# An antibody Fv at the acidic loops of a DUF1822 protein

A loop glutamate, reached by both chains of the starting antibody Fv, marked this site on a DUF1822 domain-containing protein from Cyanophyceae. Around it lay aspartates and a nonpolar proline and phenylalanine. All structures and changes in binding described here were computed, and none was checked by measurement.

Target sequence: MSAVTLTDRQIWDELAKLLAPINIDRIATQHLEACNYTIRGYWDSNNKFYEEIALIHPICADLIGRSIGTNLTNNHPNSDWIKLKILLKADLSASKKDLVNDEEDDEIGELTLILDTNLKVIDENWSIDLESPFVIAKIQPN

Starting Fv: VH: QVQLVQSGGGVVQPGRSLKLSCLASGYTDKLKYMNWVKQRPGRGLEWIGRINFDNGETHYNQDFKDRFTISRDKSKNTLYLQMNSLRPEDTAVYYCARDDKFRFADWGQGTLVTVSS VL: DIQMTQSPSTLSASVGDRVTITCKASENVIYLLSWYQQKPGKAPKLLIYGASKLHTGVPSRFSGSGSGTDFTLTISSLQPDDFATYYCGQFSSLPFTFGQGTKVEVK

Computed backbone of the complex, before any changes:
Amino acid sequence: MSAVTLTDRQIWDELAKLLAPINIDRIATQHLEACNYTIRGYWDSNNKFYEEIALIHPICADLIGRSIGTNLTNNHPNSDWIKLKILLKADLSASKKDLVNDEEDDEIGELTLILDTNLKVIDENWSIDLESPFVIAKIQPN
Amino acid sequence: QVQLVQSGGGVVQPGRSLKLSCLASGYTDKLKYMNWVKQRPGRGLEWIGRINFDNGETHYNQDFKDRFTISRDKSKNTLYLQMNSLRPEDTAVYYCARDDKFRFADWGQGTLVTVSS
Amino acid sequence: DIQMTQSPSTLSASVGDRVTITCKASENVIYLLSWYQQKPGKAPKLLIYGASKLHTGVPSRFSGSGSGTDFTLTISSLQPDDFATYYCGQFSSLPFTFGQGTKVEVK
Repeated sequence: MSAVTLTDRQIWDELAKLLAPINIDRIATQHLEACNYTIRGYWDSNNKFYEEIALIHPICADLIGRSIGTNLTNNHPNSDWIKLKILLKADLSASKKDLVNDEEDDEIGELTLILDTNLKVIDENWSIDLESPFVIAKIQPN
Repeated sequence: QVQLVQSGGGVVQPGRSLKLSCLASGYTDKLKYMNWVKQRPGRGLEWIGRINFDNGETHYNQDFKDRFTISRDKSKNTLYLQMNSLRPEDTAVYYCARDDKFRFADWGQGTLVTVSS
Repeated sequence: DIQMTQSPSTLSASVGDRVTITCKASENVIYLLSWYQQKPGKAPKLLIYGASKLHTGVPSRFSGSGSGTDFTLTISSLQPDDFATYYCGQFSSLPFTFGQGTKVEVK
């Protein structure tokens, strides 16, 4: 039995190939529409709580990471998961033609989706740039 | 402390040229877009143009495009405005400003240019 | 080019007053509008960006609102340091354009 290495990219290339048919824009848009472009309850990196984070749309989505995993601790069905890390950006194509030459300025944040093996979303995680002009944050009234 | 420090102004005769400088100091990240803004005495603000400090791409207000050229020197962290064929209406304070997240958060102190015979 | 129109051009006020300045864009600028304060002989200073977001270090008595074409800067209780000229600026399309300014002066 030869030594197993992960440096030849074979496993990573096969994962990319198997997930290539997934339309990231469609999945992200469906998720954003399901939550009405609104995150309810958000803790920032400074432990400040925001009652509501509204995202200005339309939004573009870029896949920036993917992974798969499984739970090895029991015989539960559907213990396998797919993780998609998605960069969210403001879609400014209709509003400006020559303005965007620094792609970081249109960034809204990241959405991580956890999918089951039927490609249904079962969990989410948000990391939002609260300095973005495309993000409206509301703090809970005292 | 981040700062934009301007220099190169003065009094010049019509038809002459002048080159303004804007030195960026104290920045640890990329400068992104750097802009020039004109303000005539007692008047509002007028955008001249900008340059992407990394790749050198420029955009100009059409009113200035033929006579004004924006450039930069990455090794000196310095932005330049070359003004040619100066006219009395070019008499103004000129500001450099850093463009980030669709805002001008950092401004230079301003450089006065006076064009008179 | 997107024209930015401020109202009023001049405003007389007393310390403690609530001050409201409006800015209208000739075209939709979404939320890409900023407010600046300028005192004589000084560079403009950013107050508000993204229509409503307070820039770091700016006092909380300043607030911004609006979207699309109609925007407002509000000073909830005017302080002596707030007598200045205020400009709105749009960053939705090139060329970037500014309002003509609103001078807030002592009544």

Residues are numbered sequentially along each chain, not by an antibody scheme. Each variant was built on the baseline, the best design up to that point.

## The heavy CDR3 and neighboring light residues

The first variant had histidine in place of heavy Phe102, lysine in place of light Tyr49 and proline in place of light Phe91. Phe102 had packed on target Leu99, Asp105 and Phe134, Tyr49 had lain against target Glu131 and hydrogen-bonded to its backbone, and Phe91 had grazed target Leu99. Predicted association was disfavored relative to the baseline. The histidine hydrogen-bonded to target Asp106 and the lysine formed a salt bridge with Glu131, but these perhaps failed to repay the lost aromatic packing.

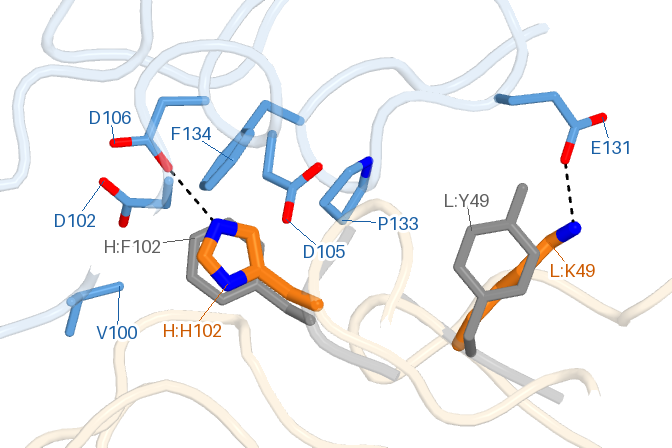
Histidine at heavy 102 and lysine at light 49 near target Asp106, Glu131 and Phe134, with old side chains gray, new ones orange and target residues blue. Only one of the repeated predictions is pictured each time, with dashes for its possible hydrogen bonds; some don't hold up in repeat predictions, and the text doesn't count them.

## The light CDR1 and CDR3 rim

Next came histidine in place of heavy Tyr33, arginine in place of light Ile30 and leucine in place of light Ser92. Tyr33 had hydrogen-bonded to target Asn101, while the other two had only brushed the loop around target Ser95. With these edits introduced, predicted affinity rose, and the variant became the baseline. The histidine made no lasting contact, but the arginine bonded to the backbone of target Asp91 and the leucine packed on Ser95. A firmer hold on this rim may have outweighed the lost bond.

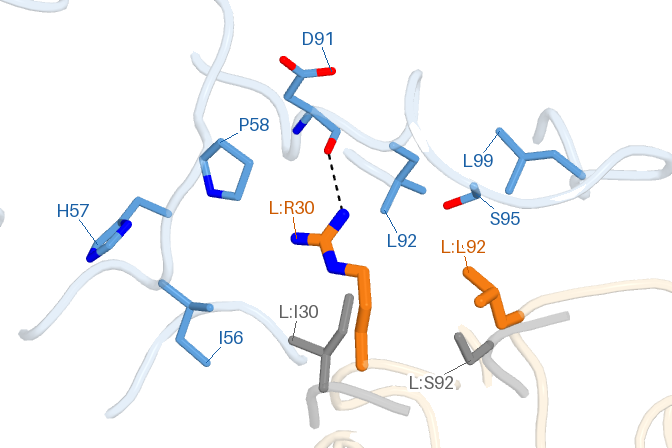
Arginine at light 30 and leucine at light 92 beside target Asp91 and Ser95.

Another variant put phenylalanine in place of heavy Arg50, glycine in place of light Tyr31 and aspartate in place of light Ser93. The old residues had packed on target Val100, packed on target Ile56 and skimmed target Asp98, respectively. With these applied, modelled binding went down sharply. The aspartate bonded to target Ser95 and the Lys96 backbone, but glycine left Ile56 nearly bare. The Fv also shifted, plausibly costing heavy Lys101 its contacts with target Asp105 and Glu131.

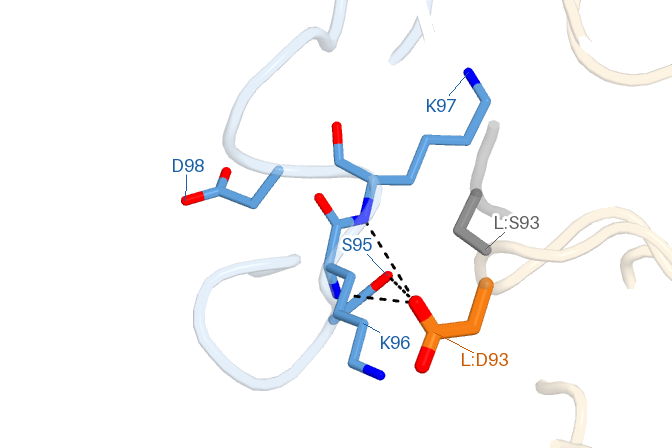
Aspartate at light 93 beside target Ser95, Lys96, Lys97 and Asp98.

## Between target Asp105 and Phe134

Leucine was tried in place of heavy Lys30, which had no regular partner, with tyrosine in place of heavy Asp100, which sat near the like charge of target Asp105. As a result, computed affinity decreased. The leucine stayed clear of the target and the tyrosine scarcely reached target Glu131. Heavy Lys101 and Phe102 each lost some packing, which may have offset any relief of repulsion.

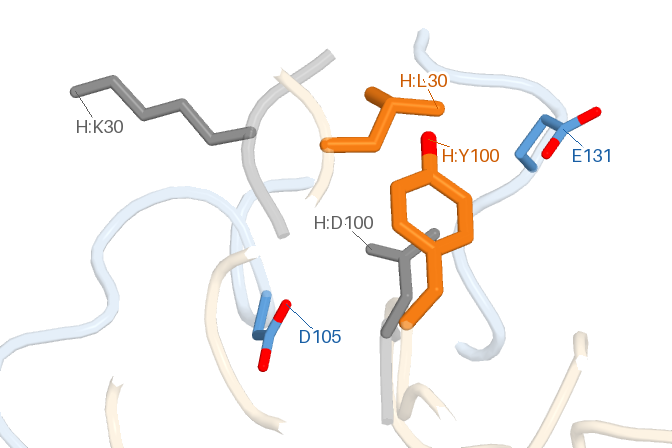
Tyrosine at heavy 100 and leucine at heavy 30, with target Asp105 and Glu131.

The following variant combined glutamate in place of heavy Asp100, phenylalanine in place of light Leu32 and lysine in place of light Tyr49. Leu32 had rested on target Pro133 and Phe134, near Tyr49 on Glu131. Given these edits, predicted binding dropped steeply. No reliable bound arrangement emerged, so crowding of that nonpolar patch remained only a possible explanation.

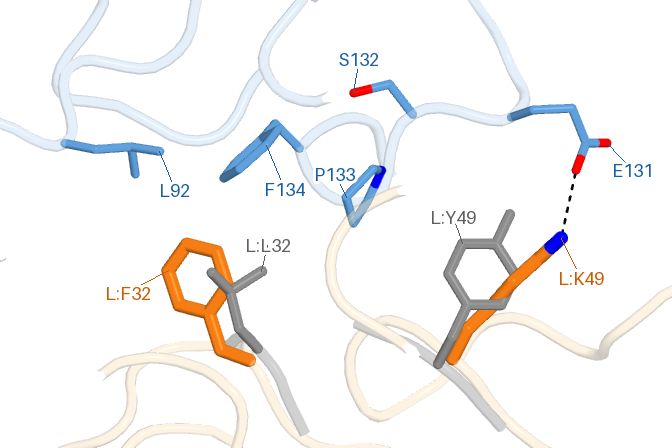
Phenylalanine at light 32 and lysine at light 49, with target Glu131, Pro133 and Phe134.

Leucine in place of heavy Asp100 was then paired with tyrosine in place of heavy Phe102. In this baseline the aspartate still neighbored target Asp105, and the phenylalanine packed on target Leu92, Asp105, Pro133 and Phe134. By the model's reckoning, the variant was about as good a binder as the baseline, and it was not kept. The leucine found no partner. The tyrosine retained most of the ring's packing and hydrogen-bonded to target Asn101 and Asp106, perhaps only recovering the cost of taking its hydroxyl from water.

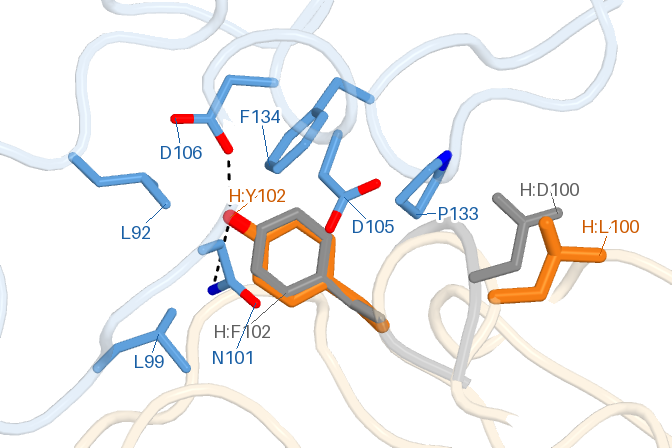
Tyrosine at heavy 102 and leucine at heavy 100, with target Asn101, Asp105, Asp106 and Phe134.

A further variant had glycine in place of heavy Asp100, glutamine in place of heavy Phe102 and arginine in place of light Tyr49. These replaced the acid near target Asp105 and the rings on target Phe134 and Glu131. Predicted association was strongly disfavored relative to the baseline. The Fv could not be placed with confidence, though losing both rings while loosening the loop with glycine was a plausible cause.

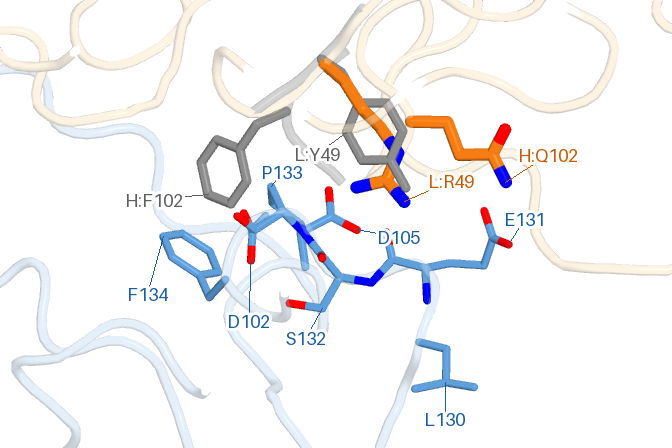
Glutamine at heavy 102 and arginine at light 49, laid onto the earlier design's pose near target Asp105, Glu131 and Phe134.

Leucine in place of heavy Phe102 came with glycine in place of heavy Asn55 and leucine in place of light Thr56. Unlike the well-packed ring, Asn55 had merely grazed target Glu103, and Thr56 had no steady partner. With these edits introduced, predicted affinity fell. Heavy Leu102 packed on target Val100, Asp105 and Phe134 but missed Leu92 and Pro133, suggesting a poorer fit. The other new residues stayed off the target.

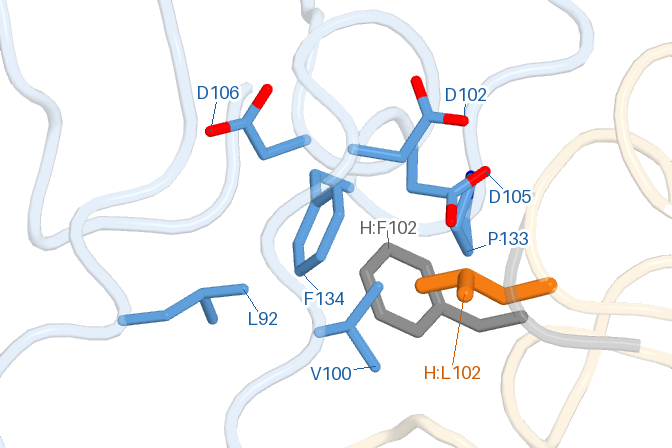
Leucine at heavy 102 among target Leu92, Val100, Asp105, Pro133 and Phe134.

Aspartate was next put in place of heavy Phe102, with isoleucine in place of light Gly50 and leucine in place of light Phe96. The first had packed against target Asp105 and Phe134, the second lay close to Pro133, and the third had covered Val100. With these applied, modelled binding went far down. No trustworthy complex resulted, but an acid beside target Asp105 and Asp106 would be expected to repel, and isoleucine might have crowded Pro133.

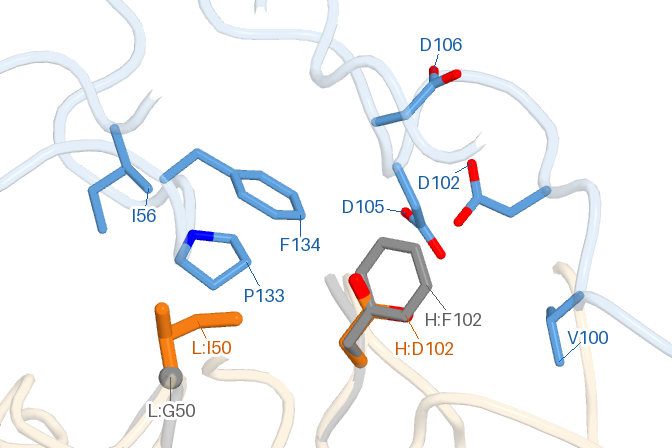
Aspartate at heavy 102 and isoleucine at light 50, laid onto the earlier design's pose near target Asp105, Asp106 and Pro133.

The light chain then received phenylalanine in place of Glu27, which had brushed target Lys96, and tryptophan in place of Tyr49, the partner of target Glu131. As a result, computed affinity decreased greatly. The phenylalanine packed on Lys96 and the tryptophan on Glu131 and Pro133, but the tyrosine's hydrogen bond was gone. Light Lys53 also traded its bond to the target Leu130 backbone for one to Ser132. These changes did not fully explain so large a drop.

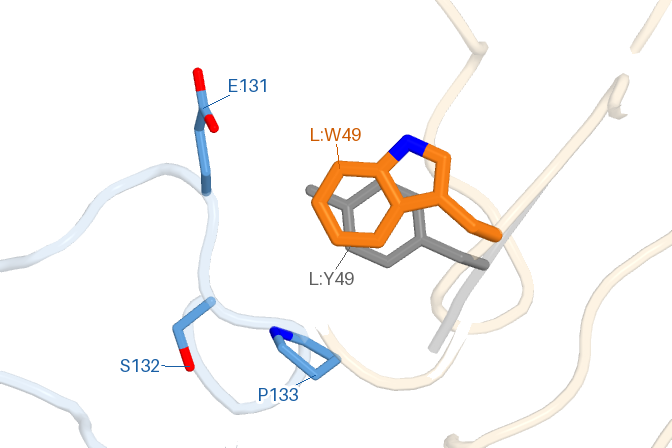
Tryptophan at light 49 against target Glu131, Ser132 and Pro133.

## The target segment from Lys96 to Asp106

Arginine in place of heavy Phe102 was combined with tryptophan in place of light Leu94. The phenylalanine had bridged target Asp105 and the nonpolar patch, whereas the leucine had only skimmed target Asp98 and Val100. Given these edits, predicted binding rose, making this the new baseline. The arginine packed on Val100 and Pro133, bonded to the Val100 backbone and formed a salt bridge with Asp106. Its long stem and charged tip seemed to suit a site both nonpolar and acidic. The tryptophan packed on Asp98 and Val100 and made a backbone-to-backbone bond with Asp98, so either edit could have contributed.

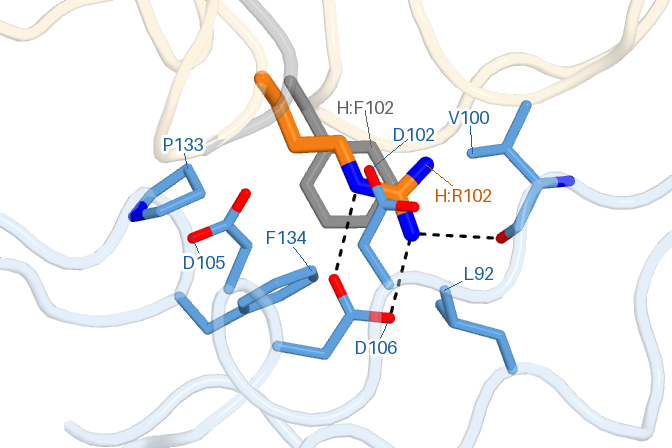
Arginine at heavy 102 among target Val100, Asp106 and Pro133.

Proline was then tried in place of heavy Arg103, the salt-bridge partner of target Glu131, with glutamate in place of light Ser93, at the edge of target Lys97 to Val100. By the model's reckoning, this was a much weaker binder than the baseline. Its placement was uncertain, but proline may have distorted the loop while the edits made the Fv more negative against an acidic site.

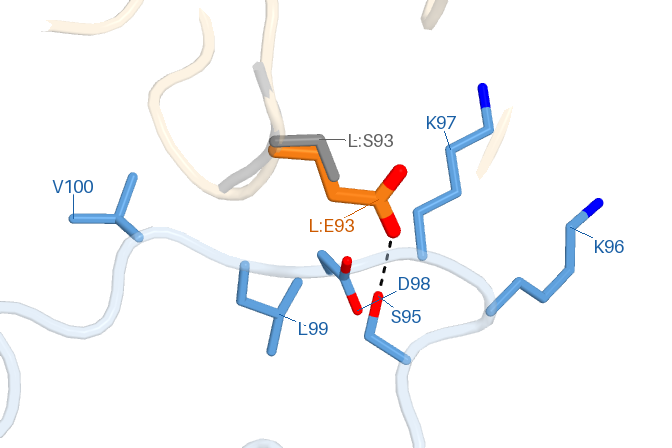
Glutamate at light 93 beside the target segment from Ser95 to Val100.

Another variant carried valine in place of heavy Arg102 and tyrosine in place of light Glu27. The old residues had formed salt bridges with target Asp106 and Lys96, respectively. Predicted association was heavily disfavored relative to the baseline. No dependable structure was obtained, although neither replacement could have preserved its charge pair.

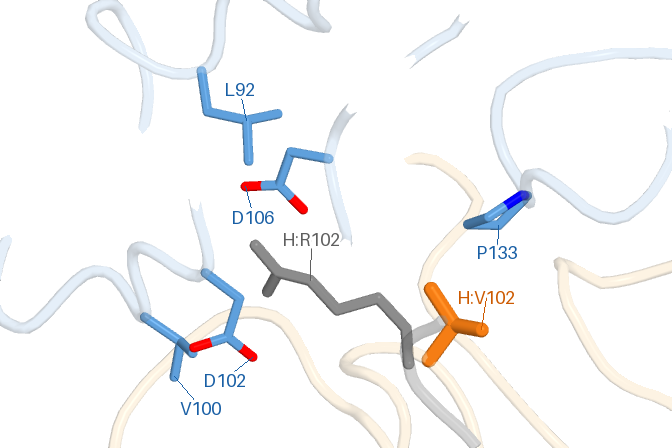
Valine at heavy 102, laid onto the earlier design's pose near target Val100, Asp106 and Pro133.

## The target loop around Pro133

Tyrosine in place of heavy Asp100 returned, now with asparagine in place of light Tyr31. The aspartate had been only loosely near target Asp105, and Tyr31 had packed on target Ile56. With these edits introduced, predicted affinity rose, and both were kept. The asparagine still packed on Ile56 and added a bond to the target Pro133 backbone. The new tyrosine hydrogen-bonded to target Glu131, while heavy Arg103 exchanged its salt bridge there for a backbone bond. Since the same tyrosine had appeared in a losing variant, any benefit from it probably depended on the surrounding residues.

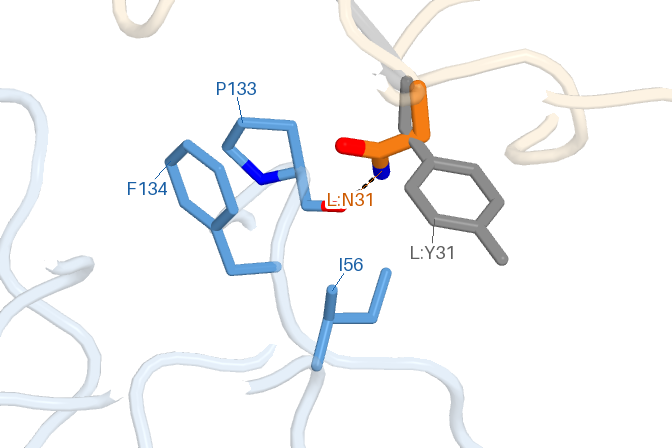
Asparagine at light 31 beside target Ile56, Pro133 and Phe134.

## The whole interface

That variant was the best overall, predicted to bind far better than the start through a confidently modelled interface. It carried heavy His33, Tyr100 and Arg102, and light Arg30, Asn31, Leu92 and Trp94.

Final Fv: VH: QVQLVQSGGGVVQPGRSLKLSCLASGYTDKLKHMNWVKQRPGRGLEWIGRINFDNGETHYNQDFKDRFTISRDKSKNTLYLQMNSLRPEDTAVYYCARDYKRRFADWGQGTLVTVSS VL: DIQMTQSPSTLSASVGDRVTITCKASENVRNLLSWYQQKPGKAPKLLIYGASKLHTGVPSRFSGSGSGTDFTLTISSLQPDDFATYYCGQFLSWPFTFGQGTKVEVK

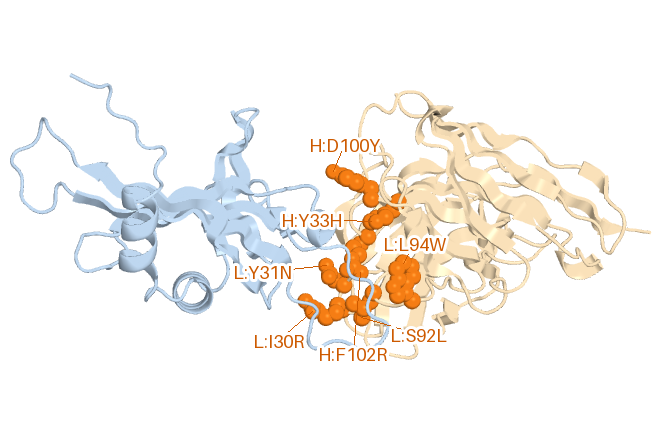
The final complex, with the target pale blue, the binder pale orange and side chains that differ from the start as orange spheres.

The predictions favored positive side chains facing the target's acids: heavy Lys32 at Glu104, Arg50 at Asp102, Lys101 at Asp129 and Arg102 at Asp106. Heavy 102 fared best in designs with arginine or a phenyl-sized ring that also covered target Pro133. Target Lys96 called for the opposite charge, supplied by light Glu27.

Along the target loop from Leu130 to Val135, the favored design offered hydrogen-bond donors, from light Asn31, Tyr49 and Lys53 and heavy Tyr100 and Arg103. Nonpolar packing came from light Leu32 on target Pro133 and Phe134, and from light Leu92, Trp94 and Phe96 along target Ser95 to Val100.

The predictions disfavored every variant that replaced light Tyr49 or Glu27, put an acid at heavy 102 or light 93, or put proline in either CDR3. Because edits always came in groups, these cautions rest on combinations rather than isolated effects.